Fitting a nanobody to a bacterial PTS EIIA domain

A surface that mixes hydrocarbon with charge poses an awkward chemical problem: a binder must cover the nonpolar groups without stripping water from charges it cannot pair. The target here, a bacterial PTS EIIA type-2 domain-containing protein, presented such a surface, with leucines and alanines lying among charged residues on a helix flanked by loops. All structures and binding outcomes described here were predicted by computation, and none came from an experiment.

Target sequence: MQLSHYMTPESIVVPLKATTKLEVLEELVTELSKRTGIANPKSLLHAIEEREACSSTFLPMGVAVPHARVPEVSDITMIAGIAPEGIMDAGDPSSLTAHVFCLFFSSTEEKEFGKHLKLLARIAAVFSDPDFVAKISHMTKPDQIFSAIQKRERQIEKE

Starting nanobody: QVQLQESGGGLVQPGGSLRLSCAASGSGYIMHVMGWYRQAPGKQRELVAAIFSPRFIEYADSVKGRFTISRDNAKNTVYLQMNSLKPEDTAVYYCTAISLSSDEEYWGQGTQVTVSS

The predicted pose of the binder on its target:
């Protein structure tokens, strides 16, 4: 599995207009719904908020992975966002800040569970380097960001 | 070859507790994900819980607040503490592990959990 399989330059929002965690989730879910034609972005946003409330998906290296399993999708559906100034997880004791958001929905169908887990592990591996996260967060063009992610993913596979 | 061996299943009364264990052996690969699926008779297999790190854990909605997954990396062992068990939790519980190095998903043989009065 490769993370870049679920991305295109068109699925990268740079820069995010949002300044708070809730605003980021709303902005990305709205944009994802527009691009994929999935009706009822409110249901999708509710699912992400419920999952995030159970435990934060903010990671120490400056990436967050808001996600949920929903019946509205048949396969992994992803959108990414870049917040150059960072978004604080203000309600969480860790108070982590994220500059890169990988938001996705995956199917509730049993056959898709393995893909869901592999994707989470892959995102964590790709963005495990705080220098890489910092580099991405200063990029302004979707094509450049996508190419950097592909290159990072190839480097991990060689290791 | 990678082998996953489950233990800790059994018969328990509603409201009771069980602790499942699963040890991984036979691989030099790091297991990036360890977790549990379950399958009740006549139903599809479903995710129960998965652990990536102490701070990065997935739970099925039906078990949130009742089940706790944890991991001992030194022993290559994943645990599932199951509290407040209900008859609906009756199933065969399968241990699973994923290595990004092999891109393989490994499965145990399963352990029966029966919640019945």

Residues are numbered sequentially along each chain, without an antibody numbering scheme. Each step edited the incumbent, meaning the best binder so far.

Step 1. L100A shortened a CDR3 leucine that rested on target A121 and R122. Carrying this edit, the binder was essentially unchanged in predicted binding, and the incumbent stayed. Alanine kept both contacts and added a backbone hydrogen bond to R122, while binder H32 and V33 reached target A125 and A121, respectively. The salt bridge to target K118 passed from binder D103 to E105. These gains and losses apparently balanced.

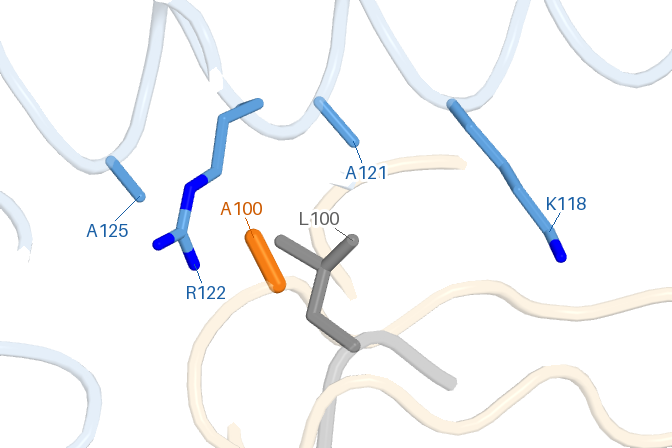
L100A beside target K118, A121, R122 and A125, with the old side chain gray, the new one orange and target residues blue. Only one of the repeated predictions is pictured each time, with dashes for its possible hydrogen bonds; the text counts only contacts that most of the models share.

Step 2. D103E lengthened a CDR3 aspartate that hydrogen-bonded to the backbone of target M1 and formed a salt bridge with target K118. Predicted binding was worse than the incumbent's. Glutamate made neither bond and only grazed target M1 and R122. The charge was the same, so the extra methylene probably misplaced the carboxylate.

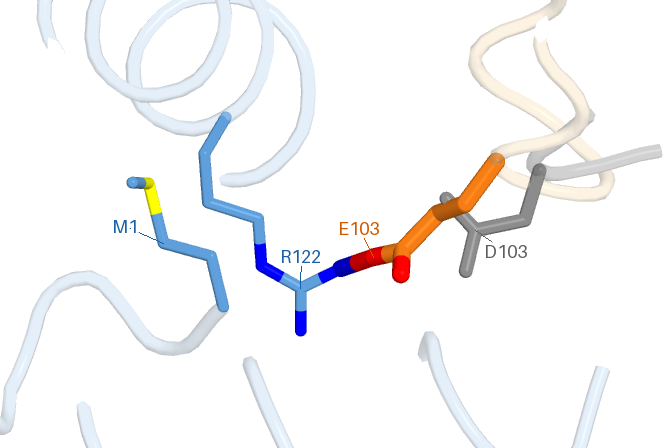
D103E near target M1 and R122, with the old binder laid onto the new pose.

Step 3. F56A removed a CDR2 ring that lay against target T57, H67 and L120. The variant was dropped, being predicted to bind worse. Alanine had no stable contact, and new salt bridges from binder R55 and E105 to target D89 and K118 apparently could not repay the lost packing.

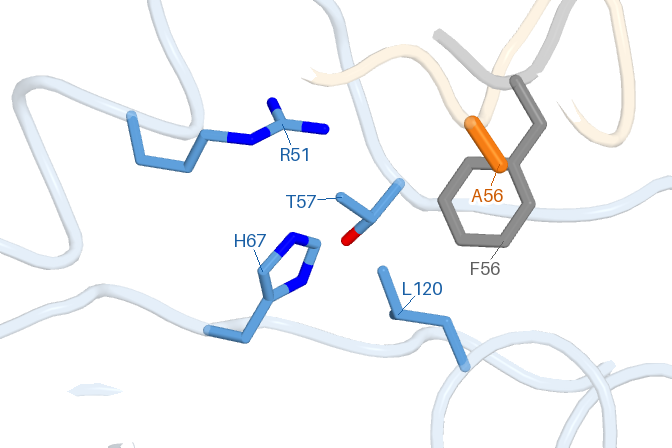
F56A with target R51, T57, H67 and L120.

Step 4. F52M replaced another CDR2 ring, which touched target L117, L120 and A121. With methionine, the binder was about unchanged in modelled binding, and the edit was not kept. The new side chain met target L120, A121 and A124, suggesting that a flexible nonpolar group could stand in for the ring along this helix.

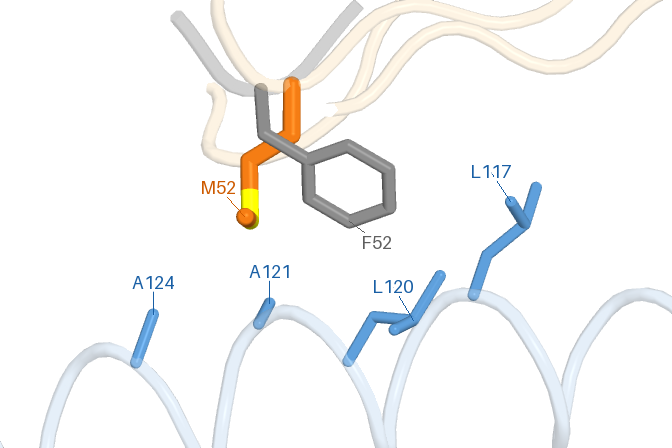
F52M with target L117, L120, A121 and A124.

Step 5. F56V put a short, branched side chain in place of the ring that covered target T57, H67 and L120. Computed binding was worse than that of the incumbent. Valine reached only L120, although binder R55 again paired with target D89. Being hydrophobic seemed insufficient without the reach to span this patch.

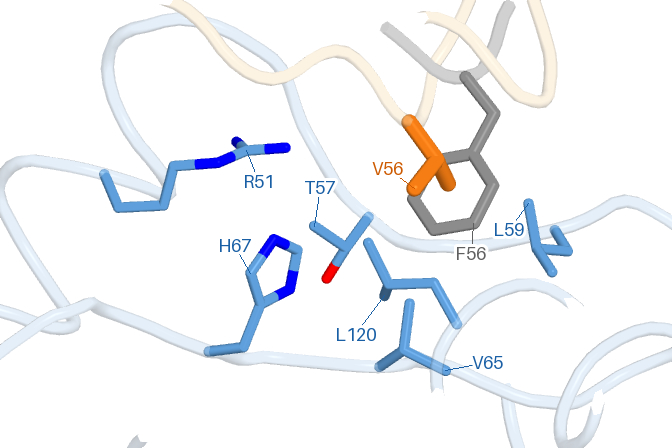
F56V with target R51, T57, L59, V65, H67 and L120.

Step 6. V33Y enlarged a CDR1 valine that only brushed target L117 and A121. This variant was discarded, with far worse predicted binding. It could not be placed reliably on the target, so no contacts were available to explain the result. Possibly the gap beside the helix was much too small for tyrosine.

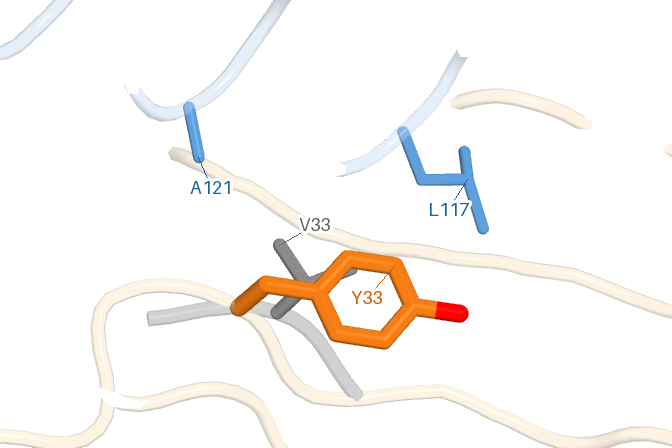
V33Y with target L117 and A121.

Step 7. L100G removed the CDR3 side chain lying on target A121 and R122. Carrying glycine, the binder improved in predicted binding and became the incumbent. Its backbone hydrogen-bonded to R122, and binder H32 settled against target A121, A124 and A125. Binder D103 lost its salt bridge to target K118, and binder E58 its contact with target L120. Alanine had made the same hydrogen bond without benefit, so the gain more likely came from the fuller seating of H32, allowed by glycine's size or flexibility.

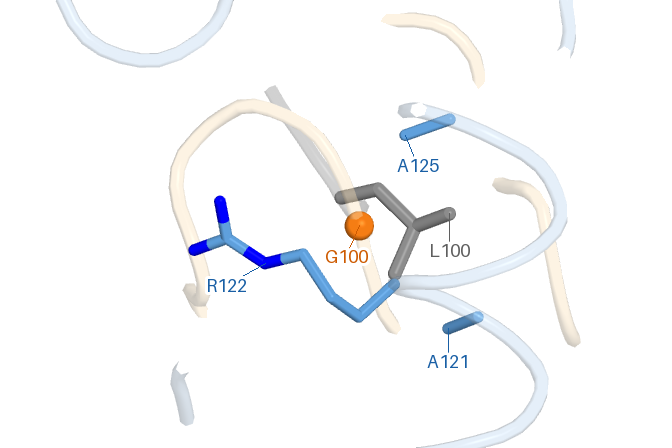
L100G near target A121, R122 and A125, with the old binder laid onto the new pose.

Step 8. G100F added a ring where glycine had bonded through its backbone to target R122. Modelled binding was far worse than the incumbent's. Phenylalanine touched target A125, but the hydrogen bond vanished, as did the packing of binder H32 on the target's alanines. The ring probably propped the surfaces apart.

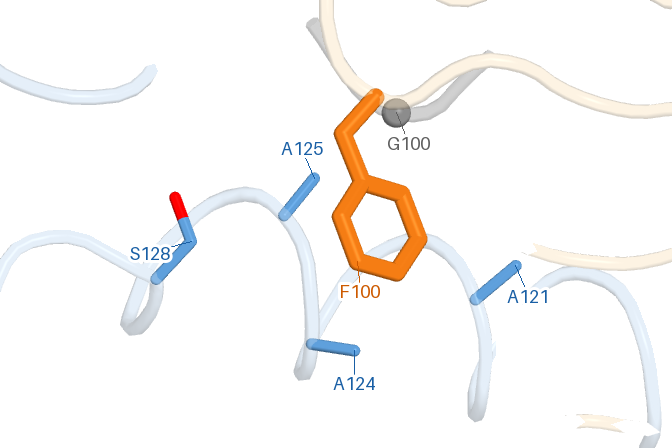
G100F near target A121, A124, A125 and S128, with the old binder laid onto the new pose.

Step 9. R55K changed a CDR2 arginine that formed a salt bridge with target D92. The variant brought no predicted gain or loss and was set aside. Lysine preserved the bridge and made a backbone hydrogen bond to target S55, so either positive side chain seemed adequate.

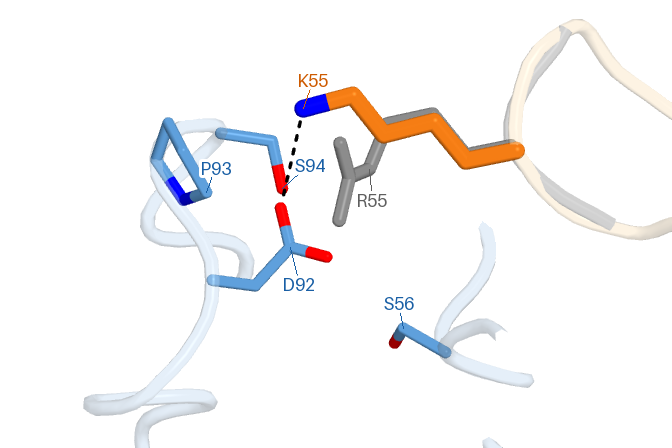
R55K with target S56, D92, P93 and S94.

Step 10. G100H substituted a polar ring for the glycine bonded to target R122. With this edit, the binder was severely impaired in predicted binding. Histidine merely skimmed target A125 and E159, the backbone bond disappeared, and binder H32 left A125. New packing by binder L47 and E58 on target L117 and L120 did not compensate, and crowding was again the likely cause.

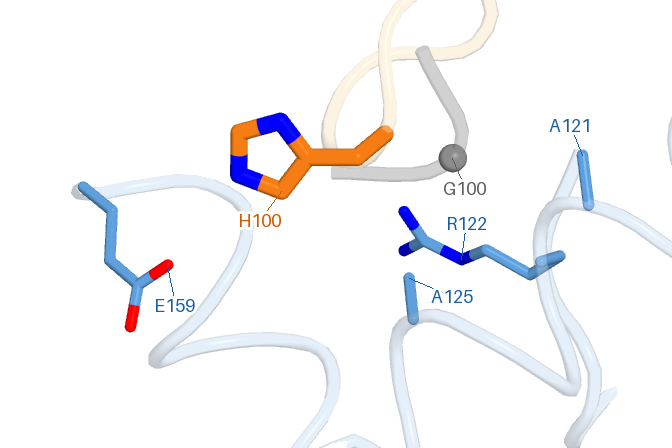
G100H with target A121, R122, A125 and E159.

Step 11. G100W placed the largest side chain on that same glycine, the partner of target R122. Computed binding fell far below the incumbent's. Tryptophan packed against target M61, A124, A125 and S128, and CDR2 gained contacts too, yet the R122 bond and the packing of binder H32 were lost. Plentiful new contacts apparently could not replace the close fit they displaced.

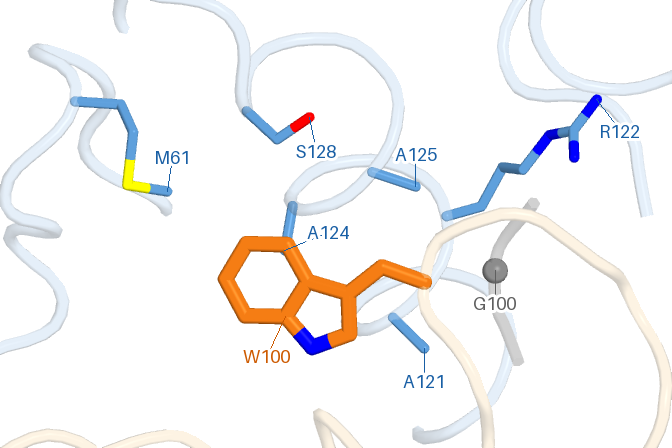
G100W with target M61, A121, R122, A124, A125 and S128.

Step 12. F56D put an acid in place of the CDR2 ring, which by then touched target T57, L59, V65, H67 and L120. The variant was predicted to bind about equally well, so phenylalanine stayed. Aspartate formed a salt bridge with target R51, and binder V33 gained contact with target L117. The ion pair plausibly offset the lost packing, an option alanine and valine had lacked.

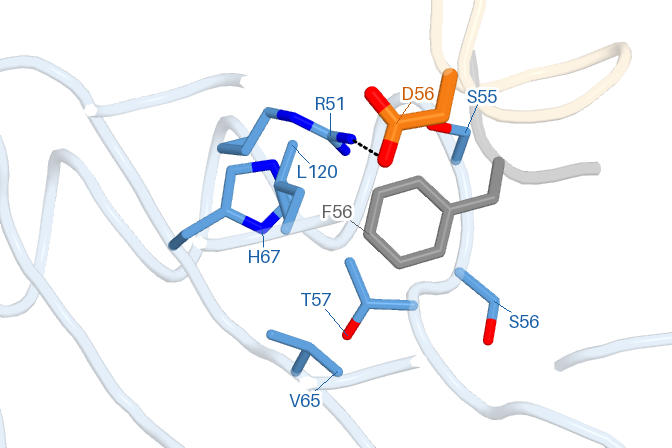
F56D with target R51, S55, S56, T57, V65, H67 and L120.

Step 13. G100K introduced a long, positive side chain at the glycine bonded to target R122. Carrying lysine, the binder was greatly impaired in modelled binding, and glycine remained. Lysine lost the bond and scarcely reached target A125 and S128. Bulk was the simplest explanation, perhaps aggravated by repulsion from R122.

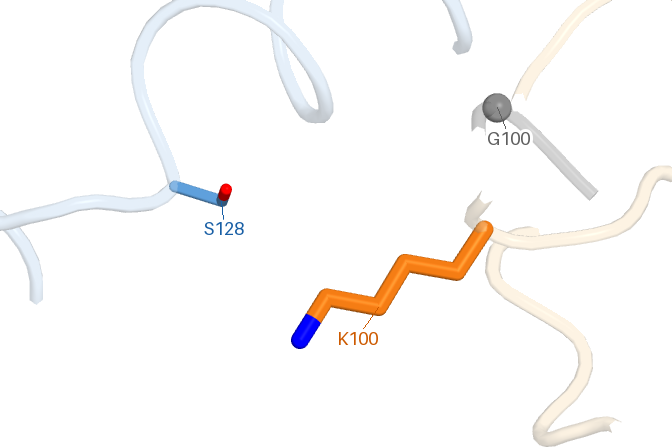
G100K near target S128, with the old binder laid onto the new pose.

Step 14. I57A trimmed a CDR2 isoleucine that had only glancing contact with target R51 and S55. Predicted binding was better than the incumbent's, and the edit was carried forward with L100G. Alanine made a backbone hydrogen bond to S55. Removing a branched side chain may have let the main chain settle against this target loop.

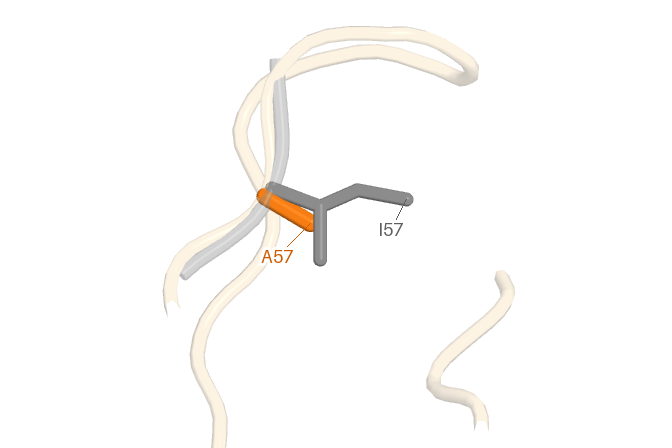
I57A, with no target residue close enough to be drawn.

Step 15. H32N replaced the CDR1 histidine lying across target A121, A124 and A125. The variant offered no real change in computed binding and was not retained. Asparagine kept A121 and A124, while binder S101 picked up target I156, perhaps making up for the loss of A125.

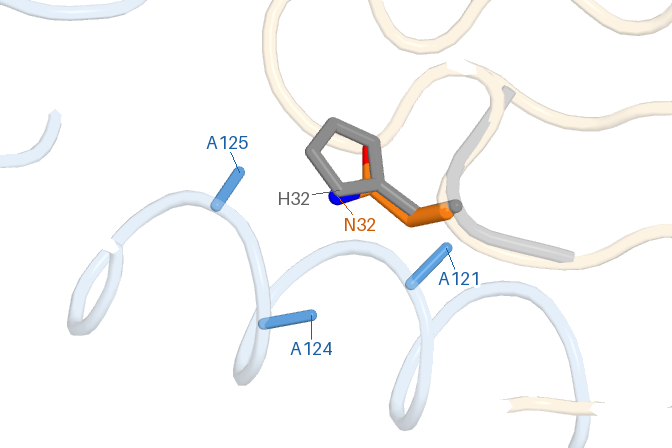
H32N with target A121, A124 and A125.

Step 16. F52L exchanged a CDR2 ring, by then packing only against target L120, for leucine. So edited, the binder improved in predicted binding and became the incumbent. Leucine held L120, while binder R55 gained a backbone-to-backbone hydrogen bond with target S56, binder F56 packed against target V65, and the backbone of binder A57 bonded to target R51. Binder E105 lost a salt bridge to target K118. Leucine's compact shape probably helped the neighbouring loop seat itself, although methionine had brought no such benefit in the starting design.

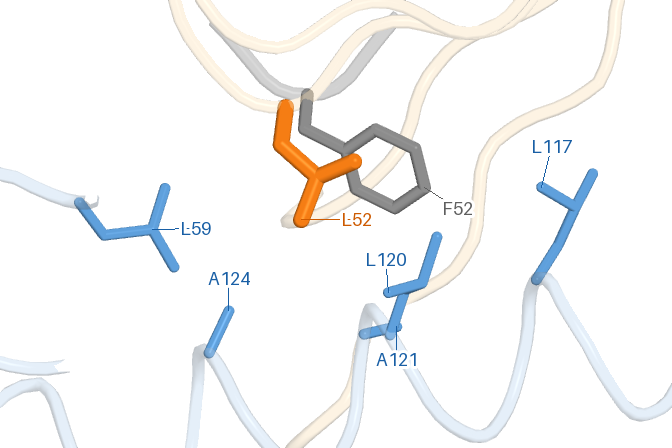
F52L with target L59, L117, L120, A121 and A124.

Step 17. E58D shortened a CDR2 glutamate that paired with target R51, hydrogen-bonded to target H67, and leaned on H67 and L120. Expected binding was on par with that of the incumbent, which stayed. Aspartate kept both polar links and added a hydrogen bond to target H116. That seemingly balanced the loss of its packing and of a backbone bond from binder L47 to target E110.

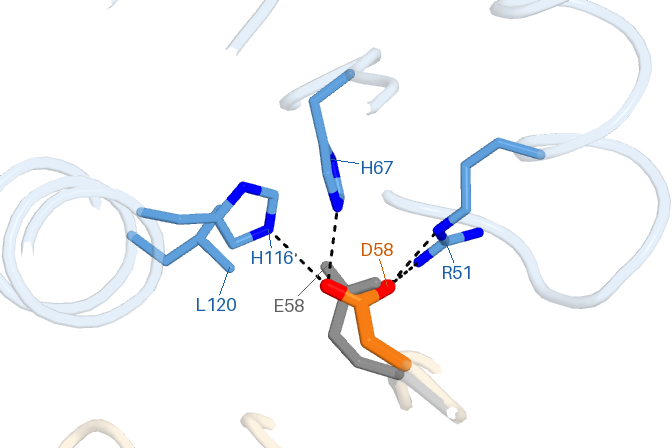
E58D with target R51, H67, H116 and L120.

The best design overall carried F52L+I57A+L100G. It was predicted to bind far better than the starting nanobody, and its interface was modelled with confidence.

Final sequence: QVQLQESGGGLVQPGGSLRLSCAASGSGYIMHVMGWYRQAPGKQRELVAAILSPRFAEYADSVKGRFTISRDNAKNTVYLQMNSLKPEDTAVYYCTAISGSSDEEYWGQGTQVTVSS

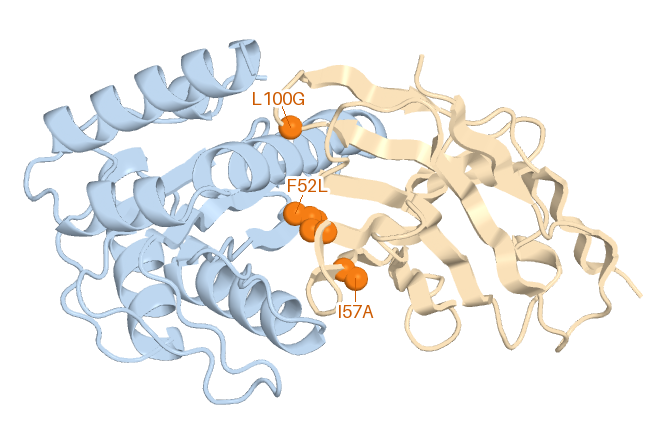
The final complex, with the target pale blue, the binder pale orange and side chains that differ from the start as orange spheres.

The predictions favored a binder that could lie close to this target, and every retained edit made a side chain smaller. Along the target helix, they favored glycine at binder position 100, its backbone bonded to target R122, with histidine or asparagine at binder position 32 covering the nearby alanines. Leucine suited binder position 52, against target L120. Binder Y37, L47, A50 and I98 supplied further packing around target F113, L117 and K118, though they were never varied.

In the rest of CDR2, the predictions favored a positive residue at 55 for target D92, alanine at 57 with its backbone bonded to target R51 and S55, and an acid at 58 for target R51 and H67. Binder position 56 needed either a broad ring for packing or an aspartate to pair with target R51. The binder changes to avoid were bulk at 100, tyrosine at 33, a small nonpolar residue at 56 and a longer acid at 103.